# A helical minibinder against the bacterial ribonuclease VapC

The starting design was a 71-residue minibinder that rested its second helix against a largely helical surface of VapC.

Target sequence: MNDRVLLDTNILVYLYDIAEKSKRERALTVVDDLIRTTRAVISPQVMGEFFQAVTRSRRPLLTHEEALARIRQYLIACEVVPITELIVLEATRGVESYRFSYWDAQIWATARLNQITTVYSEDFNSGATIEGIHFVNPLNDGGRLSFR

Starting binder sequence: GKEELKKAKAKTDSLLEKVVNQYNKVDGKVQEIKRTGASGNAKATFAKHKELKGLVQTLLILSLKLQVAID

This is the structural model for those sequences.
Amino acid sequence: MNDRVLLDTNILVYLYDIAEKSKRERALTVVDDLIRTTRAVISPQVMGEFFQAVTRSRRPLLTHEEALARIRQYLIACEVVPITELIVLEATRGVESYRFSYWDAQIWATARLNQITTVYSEDFNSGATIEGIHFVNPLNDGGRLSFR
Amino acid sequence: GKEELKKAKAKTDSLLEKVVNQYNKVDGKVQEIKRTGASGNAKATFAKHKELKGLVQTLLILSLKLQVAID
Repeated sequence: MNDRVLLDTNILVYLYDIAEKSKRERALTVVDDLIRTTRAVISPQVMGEFFQAVTRSRRPLLTHEEALARIRQYLIACEVVPITELIVLEATRGVESYRFSYWDAQIWATARLNQITTVYSEDFNSGATIEGIHFVNPLNDGGRLSFR
Repeated sequence: GKEELKKAKAKTDSLLEKVVNQYNKVDGKVQEIKRTGASGNAKATFAKHKELKGLVQTLLILSLKLQVAID
């Protein structure tokens, strides 16, 4: 039984970042595997952050039309878990208990309340476990020690 | 060299063909769902959306591979 993985925004953004070729190729391999094995999970927070990240930089990676088309594909291709009022309350507890930024706490809370034990992100310390949620940076050359 | 460019072009052309073919499969399924959605039962509708999901998953990955090959 394969475990679901909640994808943080930065993993998806790297798929379009031509300046980061190595991380882009790693992100593609990771996302391909998660989608083929039906383990990829996203949230509306991640989709909204994705839109902003790829369209509003100094050198946009995607147009608005391109970003919307990709969002529509991700919403169909992945499992989508909603952001609920209970997730907001859990996120505020995460900020108090673990010094998360609010938005990082919301990622953590989304995973917890949907019983998703693994989060892929570049922004969390790889290997950290907080209340049963494992944070993994799959883009780091040395970050996946269990497979070496 | 010239041989490396020819191989890259061939790979890109092959991926483009796969993307176009997959796009047509997705579009065809969308149109089928639109034609039958009002008259279909809930179970049949769910099955068609599950098929659409698989087609979109393939299109997404092929299009990302194509983009990497172009860049």

Binder residues Lys53, Val56, Gln57 and Leu60 covered a patch formed by target Ile35, Gln73, Tyr74, Ile76 and Ala77. Further along, binder Leu64 met the hydrophobic target residues Leu15, Tyr16 and Leu28. Binder Lys65 and Asp71 formed salt bridges with target Asp32 and Arg24, respectively.

All structures and binding changes described here were computed, not observed. Substitutions refer to the binder, and each mutant was built on and compared with the template, the best design up to that point.

## The central face of the second helix

Asp27Asn/Leu55Glu/Leu64Ile altered two positions without stable target contacts and the leucine touching target Leu15, Tyr16 and Leu28. Adding these substitutions was predicted to weaken binding, and the template was retained. Ile64 no longer reached Tyr16, and binder Ser63 lost its hydrogen bond to target Arg70. These losses may have contributed, as may replacing the hydrophobic Leu55 with a charged residue.

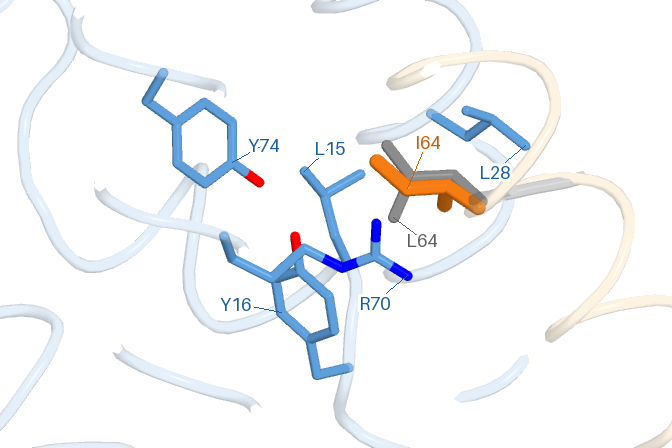
Leu64Ile near target Leu15, Tyr16, Leu28, Arg70 and Tyr74, with the old side chain gray, the new one orange and target residues blue. These views use one predicted model apiece and draw its polar contacts as dashes; the description keeps to bonds found in a majority of the models.

In Leu60Ala/Ile61Leu/Asp71Glu, the original residues contacted target Gln73 and Tyr74 (Leu60), Asp32 (Ile61), and Ile18 and Arg24 (Asp71). The mutant was classified as strongly affinity-reducing in the prediction. No reliable binding mode emerged, possibly because alanine left a gap in the middle of the interface.

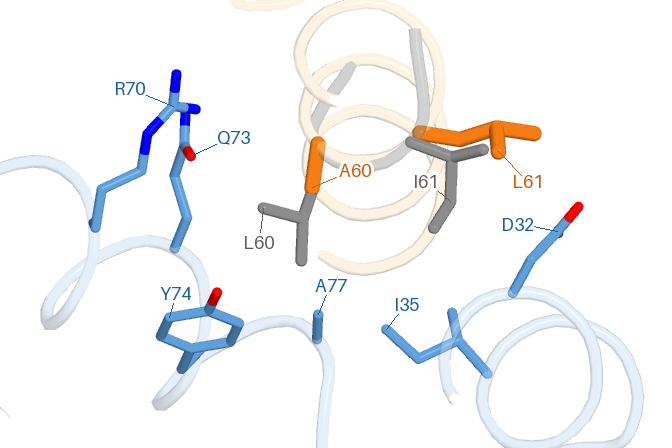
Leu60Ala/Ile61Leu overlaid on the template's pose, near target Asp32, Ile35, Gln73 and Tyr74.

Leu52Ile/Lys53Leu/Leu60Phe changed Leu60 together with two residues at target Ile76, which Leu52 grazed and Lys53 leaned on. The modelled binder held the target far less firmly. Its position was uncertain, but a rigid aromatic ring may have been too bulky beside target Tyr74.

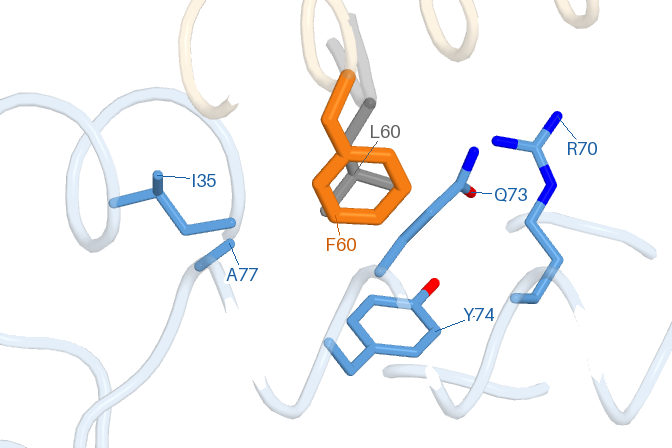
Leu60Phe near target Ile35, Arg70, Gln73, Tyr74 and Ala77.

Leu52Val/Leu60Val/Leu64Met replaced the peripheral Leu52 and the leucines lying against target Tyr74 and Tyr16. Once these changes were made, the binder was expected to bind much more loosely. No dependable complex was obtained. Valine is shorter than leucine and less favorable in helices, and either property could have mattered.

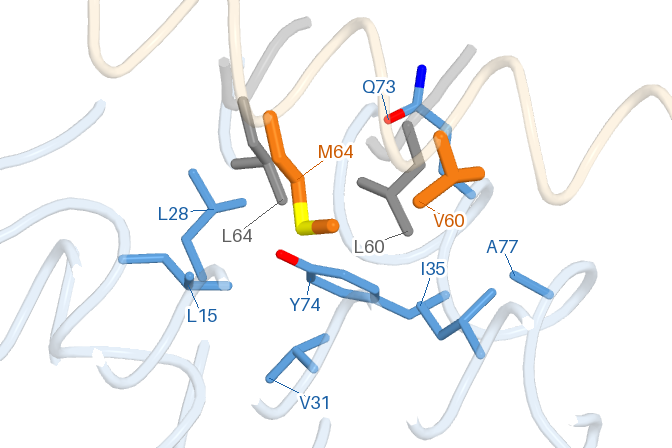
Leu60Val/Leu64Met near target Leu15, Leu28, Gln73 and Tyr74.

Lys53Phe/Leu60Thr/Asp71Gln spanned the contacts with target Ile76, Tyr74 and Arg24. The combination was predicted to make binding far weaker. The binder could not be placed reliably, perhaps because threonine offered less hydrophobic surface and neutral glutamine could not form the salt bridge.

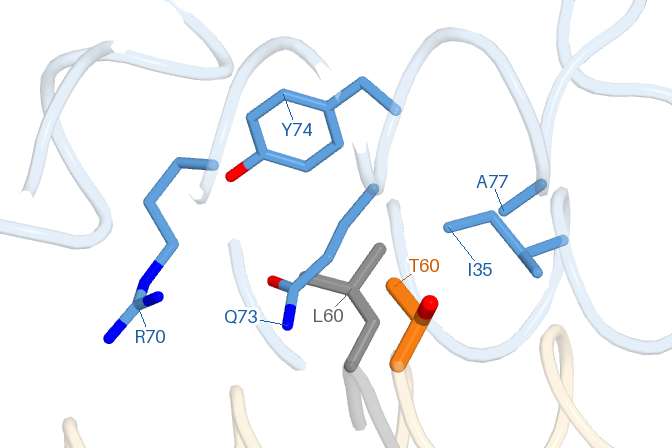
Leu60Thr near target Ile35, Gln73, Tyr74 and Ala77.

Lys53Met/Leu59Tyr/Ile61Glu replaced residues that rested on target Ile76, brushed Gln73 and lay against Asp32, respectively. The computed classification was strongly affinity-reducing. The arrangement was unresolved, although a glutamate beside target Asp32 would plausibly be repelled.

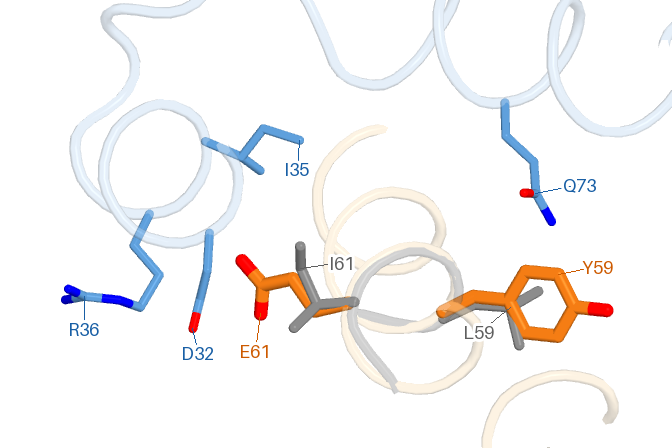
Leu59Tyr/Ile61Glu overlaid on the template's pose, near target Asp32, Ile35, Arg36 and Gln73.

## The surfaces around target Leu28 and Ile35

Gly37Glu/Leu64Ile/Val68Ile combined a first-helix position lacking stable target contacts with Leu64, at the target's Leu15/Tyr16/Leu28 cluster, and Val68, against target Arg24. The binder was predicted to hold the target more firmly, and this mutant became the template. Both isoleucines kept their predecessors' partners, and binder Ile61 gained target Leu28, although the Ser63 hydrogen bond disappeared. Closer hydrophobic packing or a steadier helix without glycine could explain the gain. Leu64Ile had also appeared in a less favorable mutant, so it could not be credited alone.

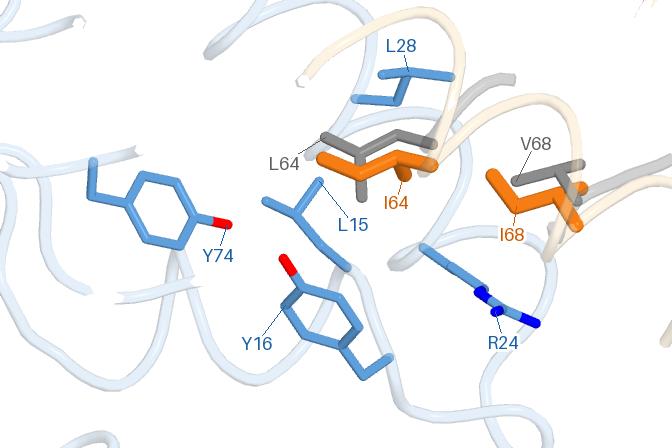
Leu64Ile/Val68Ile near target Leu15, Tyr16, Arg24, Leu28 and Tyr74.

In Val56Trp/Gln57Trp/Leu59Asp, Val56 had touched target Gln73 and Ile76, while Leu59 skimmed Gln73. Gln57 had contacted target Ile35 and Ala77, hydrogen-bonding to the latter's backbone. With this variant, the modelled binder bound far more loosely. Trp57 spread onto target Val31, Asp32 and Tyr74 and hydrogen-bonded to Asp32 instead. The binder shifted and made new contacts elsewhere, but positions 56 and 59 lost target Gln73, and Ile64 lost target Leu15. The large rings probably displaced the helix, so a broader footprint did not mean a better fit.

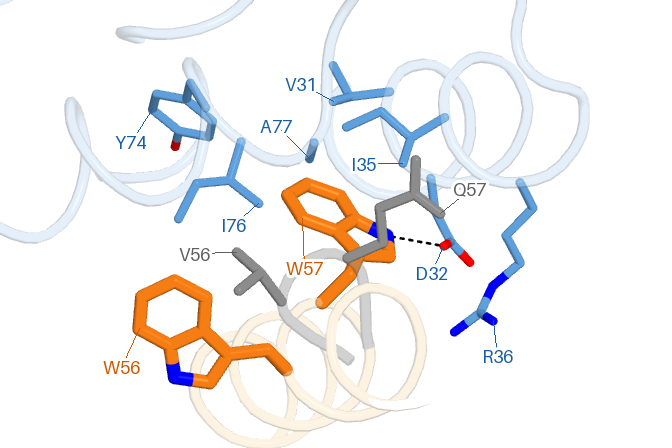
Val56Trp/Gln57Trp near target Val31, Asp32, Ile35, Tyr74, Ile76 and Ala77.

Gln57Asn/Ile61Leu/Lys65Glu altered the hydrogen bond partner of target Ala77, the isoleucine on target Leu28 and Asp32, and a lysine now resting on Leu28. Adding the substitutions was expected to weaken binding greatly. No credible placement was found. Asparagine may have been too short to reach the backbone, and Glu65 may have been repelled by target Asp32.

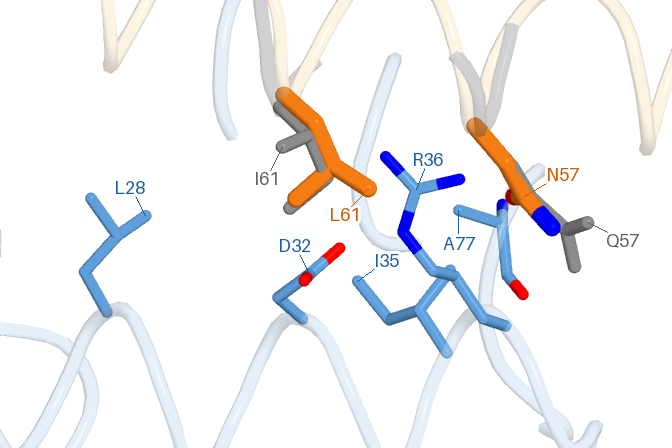
Gln57Asn/Ile61Leu near target Leu28, Asp32, Ile35 and Ala77.

## The Arg70 edge and the binder's outer positions

Tyr23Gln/Val30Ser/Ser63Ile changed two first-helix residues without stable target contacts and a serine that now only grazed target Arg70. The mutant was predicted to be affinity-enhancing and became the template. Ile63 settled against Arg70, whose long aliphatic stem can accommodate a hydrophobic neighbor. This was the likeliest explanation, although the other substitutions were not tested separately.

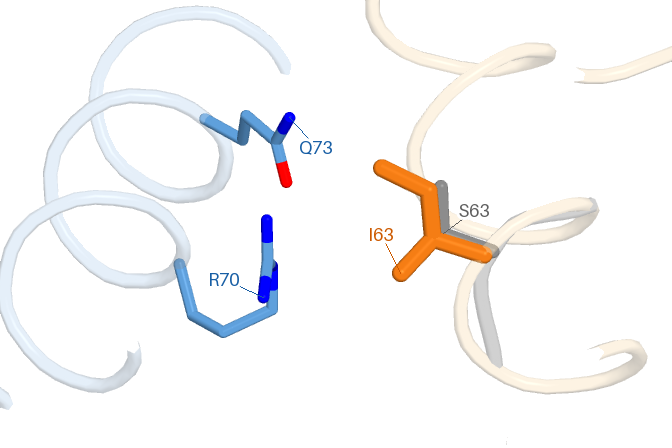
Ser63Ile near target Arg70 and Gln73.

Lys18Gln/Ala44Leu/Glu51Gln involved only residues with no lasting hold on the target. The modelled binder held the target about as firmly, and the template was kept. The new side chains also stayed clear, which presumably explained the tolerance.

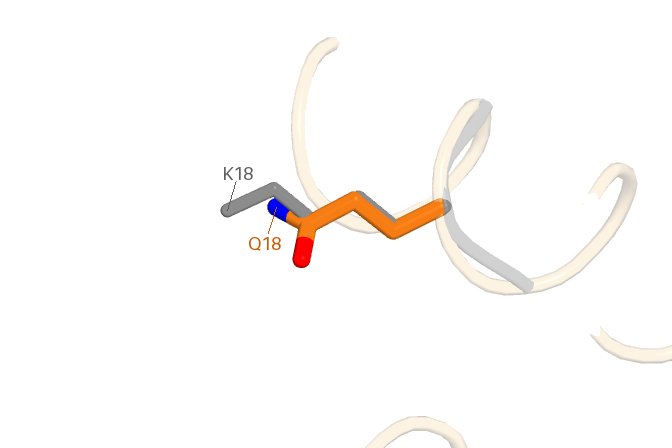
Lys18Gln, with no target residue close enough to be drawn.

## Positions along the length of the binder

Val56Pro/Ile64Val/Asp71Glu affected the contacts with target Gln73 and Ile76, the Leu15/Tyr16/Leu28 cluster, and Ile18 and Arg24, respectively. Once it carried these substitutions, the binder was predicted to bind much more loosely. No trustworthy complex resulted. Proline probably disrupted the binding helix, and valine may have underfilled the cluster.

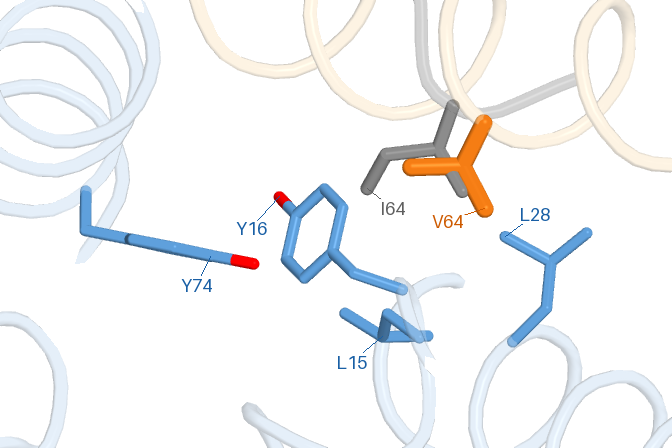
Ile64Val near target Leu15, Tyr16, Leu28 and Tyr74.

Gly1Ser/Glu4Ala/Asn24Ala lay at the amino terminus and in the first helix, where none of the original residues engaged the target. Adding them was predicted to leave binding about the same, and they were not carried forward. The replacements likewise formed no stable contacts, consistent with a supporting role for this region.

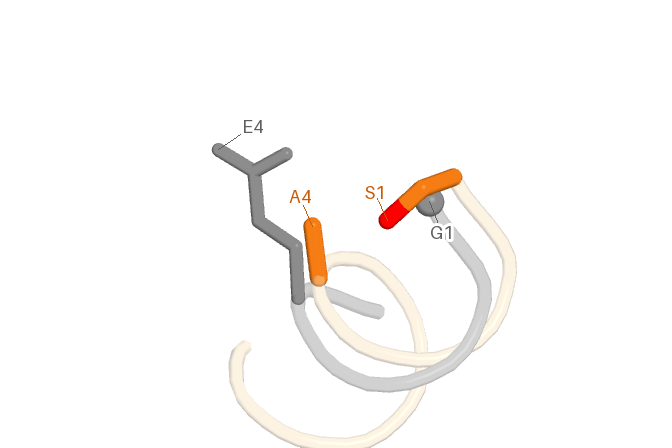
Gly1Ser/Glu4Ala, with no target residue close enough to be drawn.

Lys53Arg/Ile63Ser/Ile64Leu changed the lysine on target Ile76 and Ala77 and restored the starting residues facing target Arg70 and the Leu15/Tyr16/Leu28 cluster. The computed classification was affinity-reducing. Arg53 hydrogen-bonded to the backbone of target Ile76 and Cys78, and Leu64 kept the cluster contacts. However, Ser63 scarcely reached Arg70, and binder Ile61 lost target Leu28. The lost packing apparently outweighed the new hydrogen bonds.

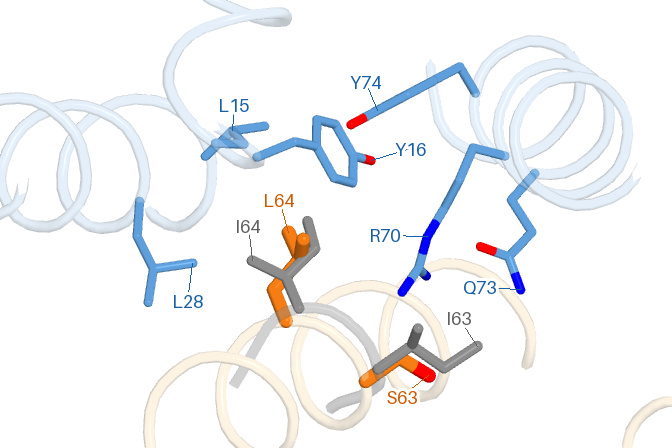
Ile63Ser/Ile64Leu near target Leu15, Tyr16, Leu28 and Arg70.

Leu60Met/Ile61Val/Ile64Tyr replaced the aliphatic residues covering target Gln73 and Tyr74, Leu28 and Asp32, and the Leu15/Tyr16/Leu28 cluster. The binder was predicted to hold the target far less firmly. Its placement was unreliable, possibly because tyrosine overfilled the cluster while valine withdrew from Leu28.

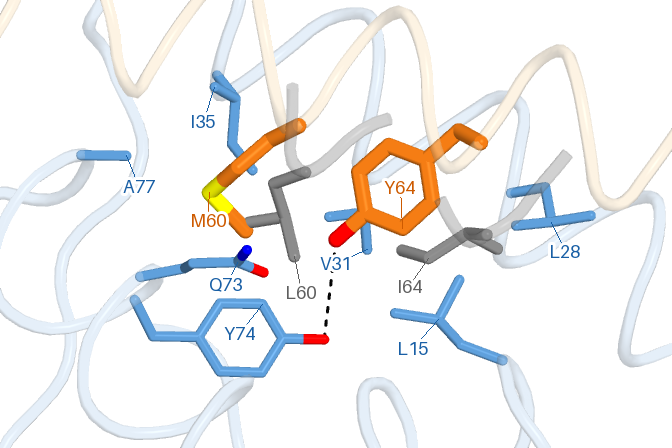
Leu60Met/Ile64Tyr near target Leu15, Leu28, Gln73 and Tyr74.

Lys53Met/Leu60Tyr/Ile63Phe changed the residues on target Ile76 and Ala77, Gln73 and Tyr74, and Arg70, respectively. With this variant, the binder was expected to bind much more loosely. No convincing complex formed in the model, perhaps because aromatic rings one helical turn apart crowded the interface.

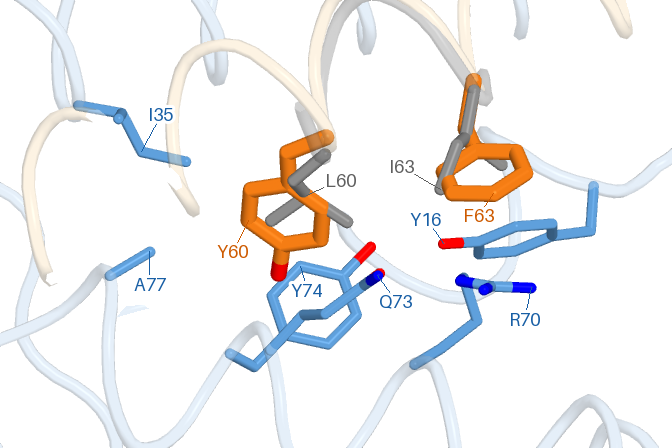
Leu60Tyr/Ile63Phe overlaid on the template's pose, near target Tyr16, Arg70, Gln73 and Tyr74.

## The complete interface

The best design carried Tyr23Gln/Val30Ser/Gly37Glu/Ser63Ile/Leu64Ile/Val68Ile. It was predicted to bind far better than the starting design, with a confidently modelled interface.

Final binder sequence: GKEELKKAKAKTDSLLEKVVNQQNKVDGKSQEIKRTEASGNAKATFAKHKELKGLVQTLLILIIKLQIAID

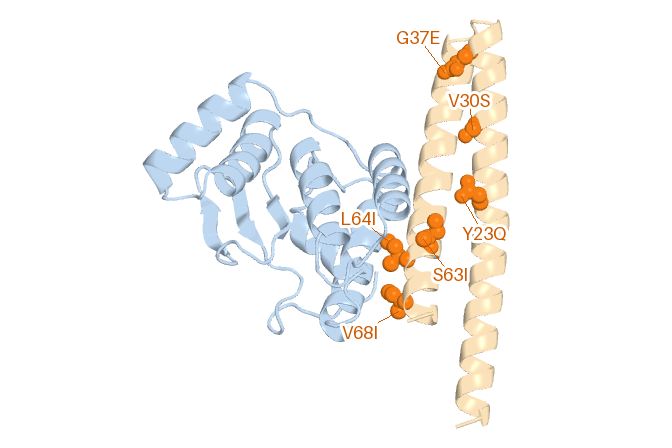
The final complex, with the target pale blue, the binder pale orange and side chains differing from the start shown as orange spheres.

The predictions favored an intact helix presenting medium-sized aliphatic side chains. These were binder Val56 against target Gln73 and Ile76, Leu60 against Gln73 and Tyr74, and isoleucines at positions 61 (Leu28, Asp32), 63 (Arg70), 64 (Leu15, Tyr16, Leu28) and 68 (Arg24). Every mutant that replaced Leu60 fared far worse, although each also carried other substitutions.

Among polar residues, the predictions favored retaining binder Lys53 with its long chain over target Ile76 and Ala77, Gln57 reaching the target Ala77 backbone, and an acidic Asp71 paired with target Arg24. They weighed against combinations that put aromatic rings on the contact face, shortened its central side chains, introduced proline into the helix or placed acidic residues near target Asp32.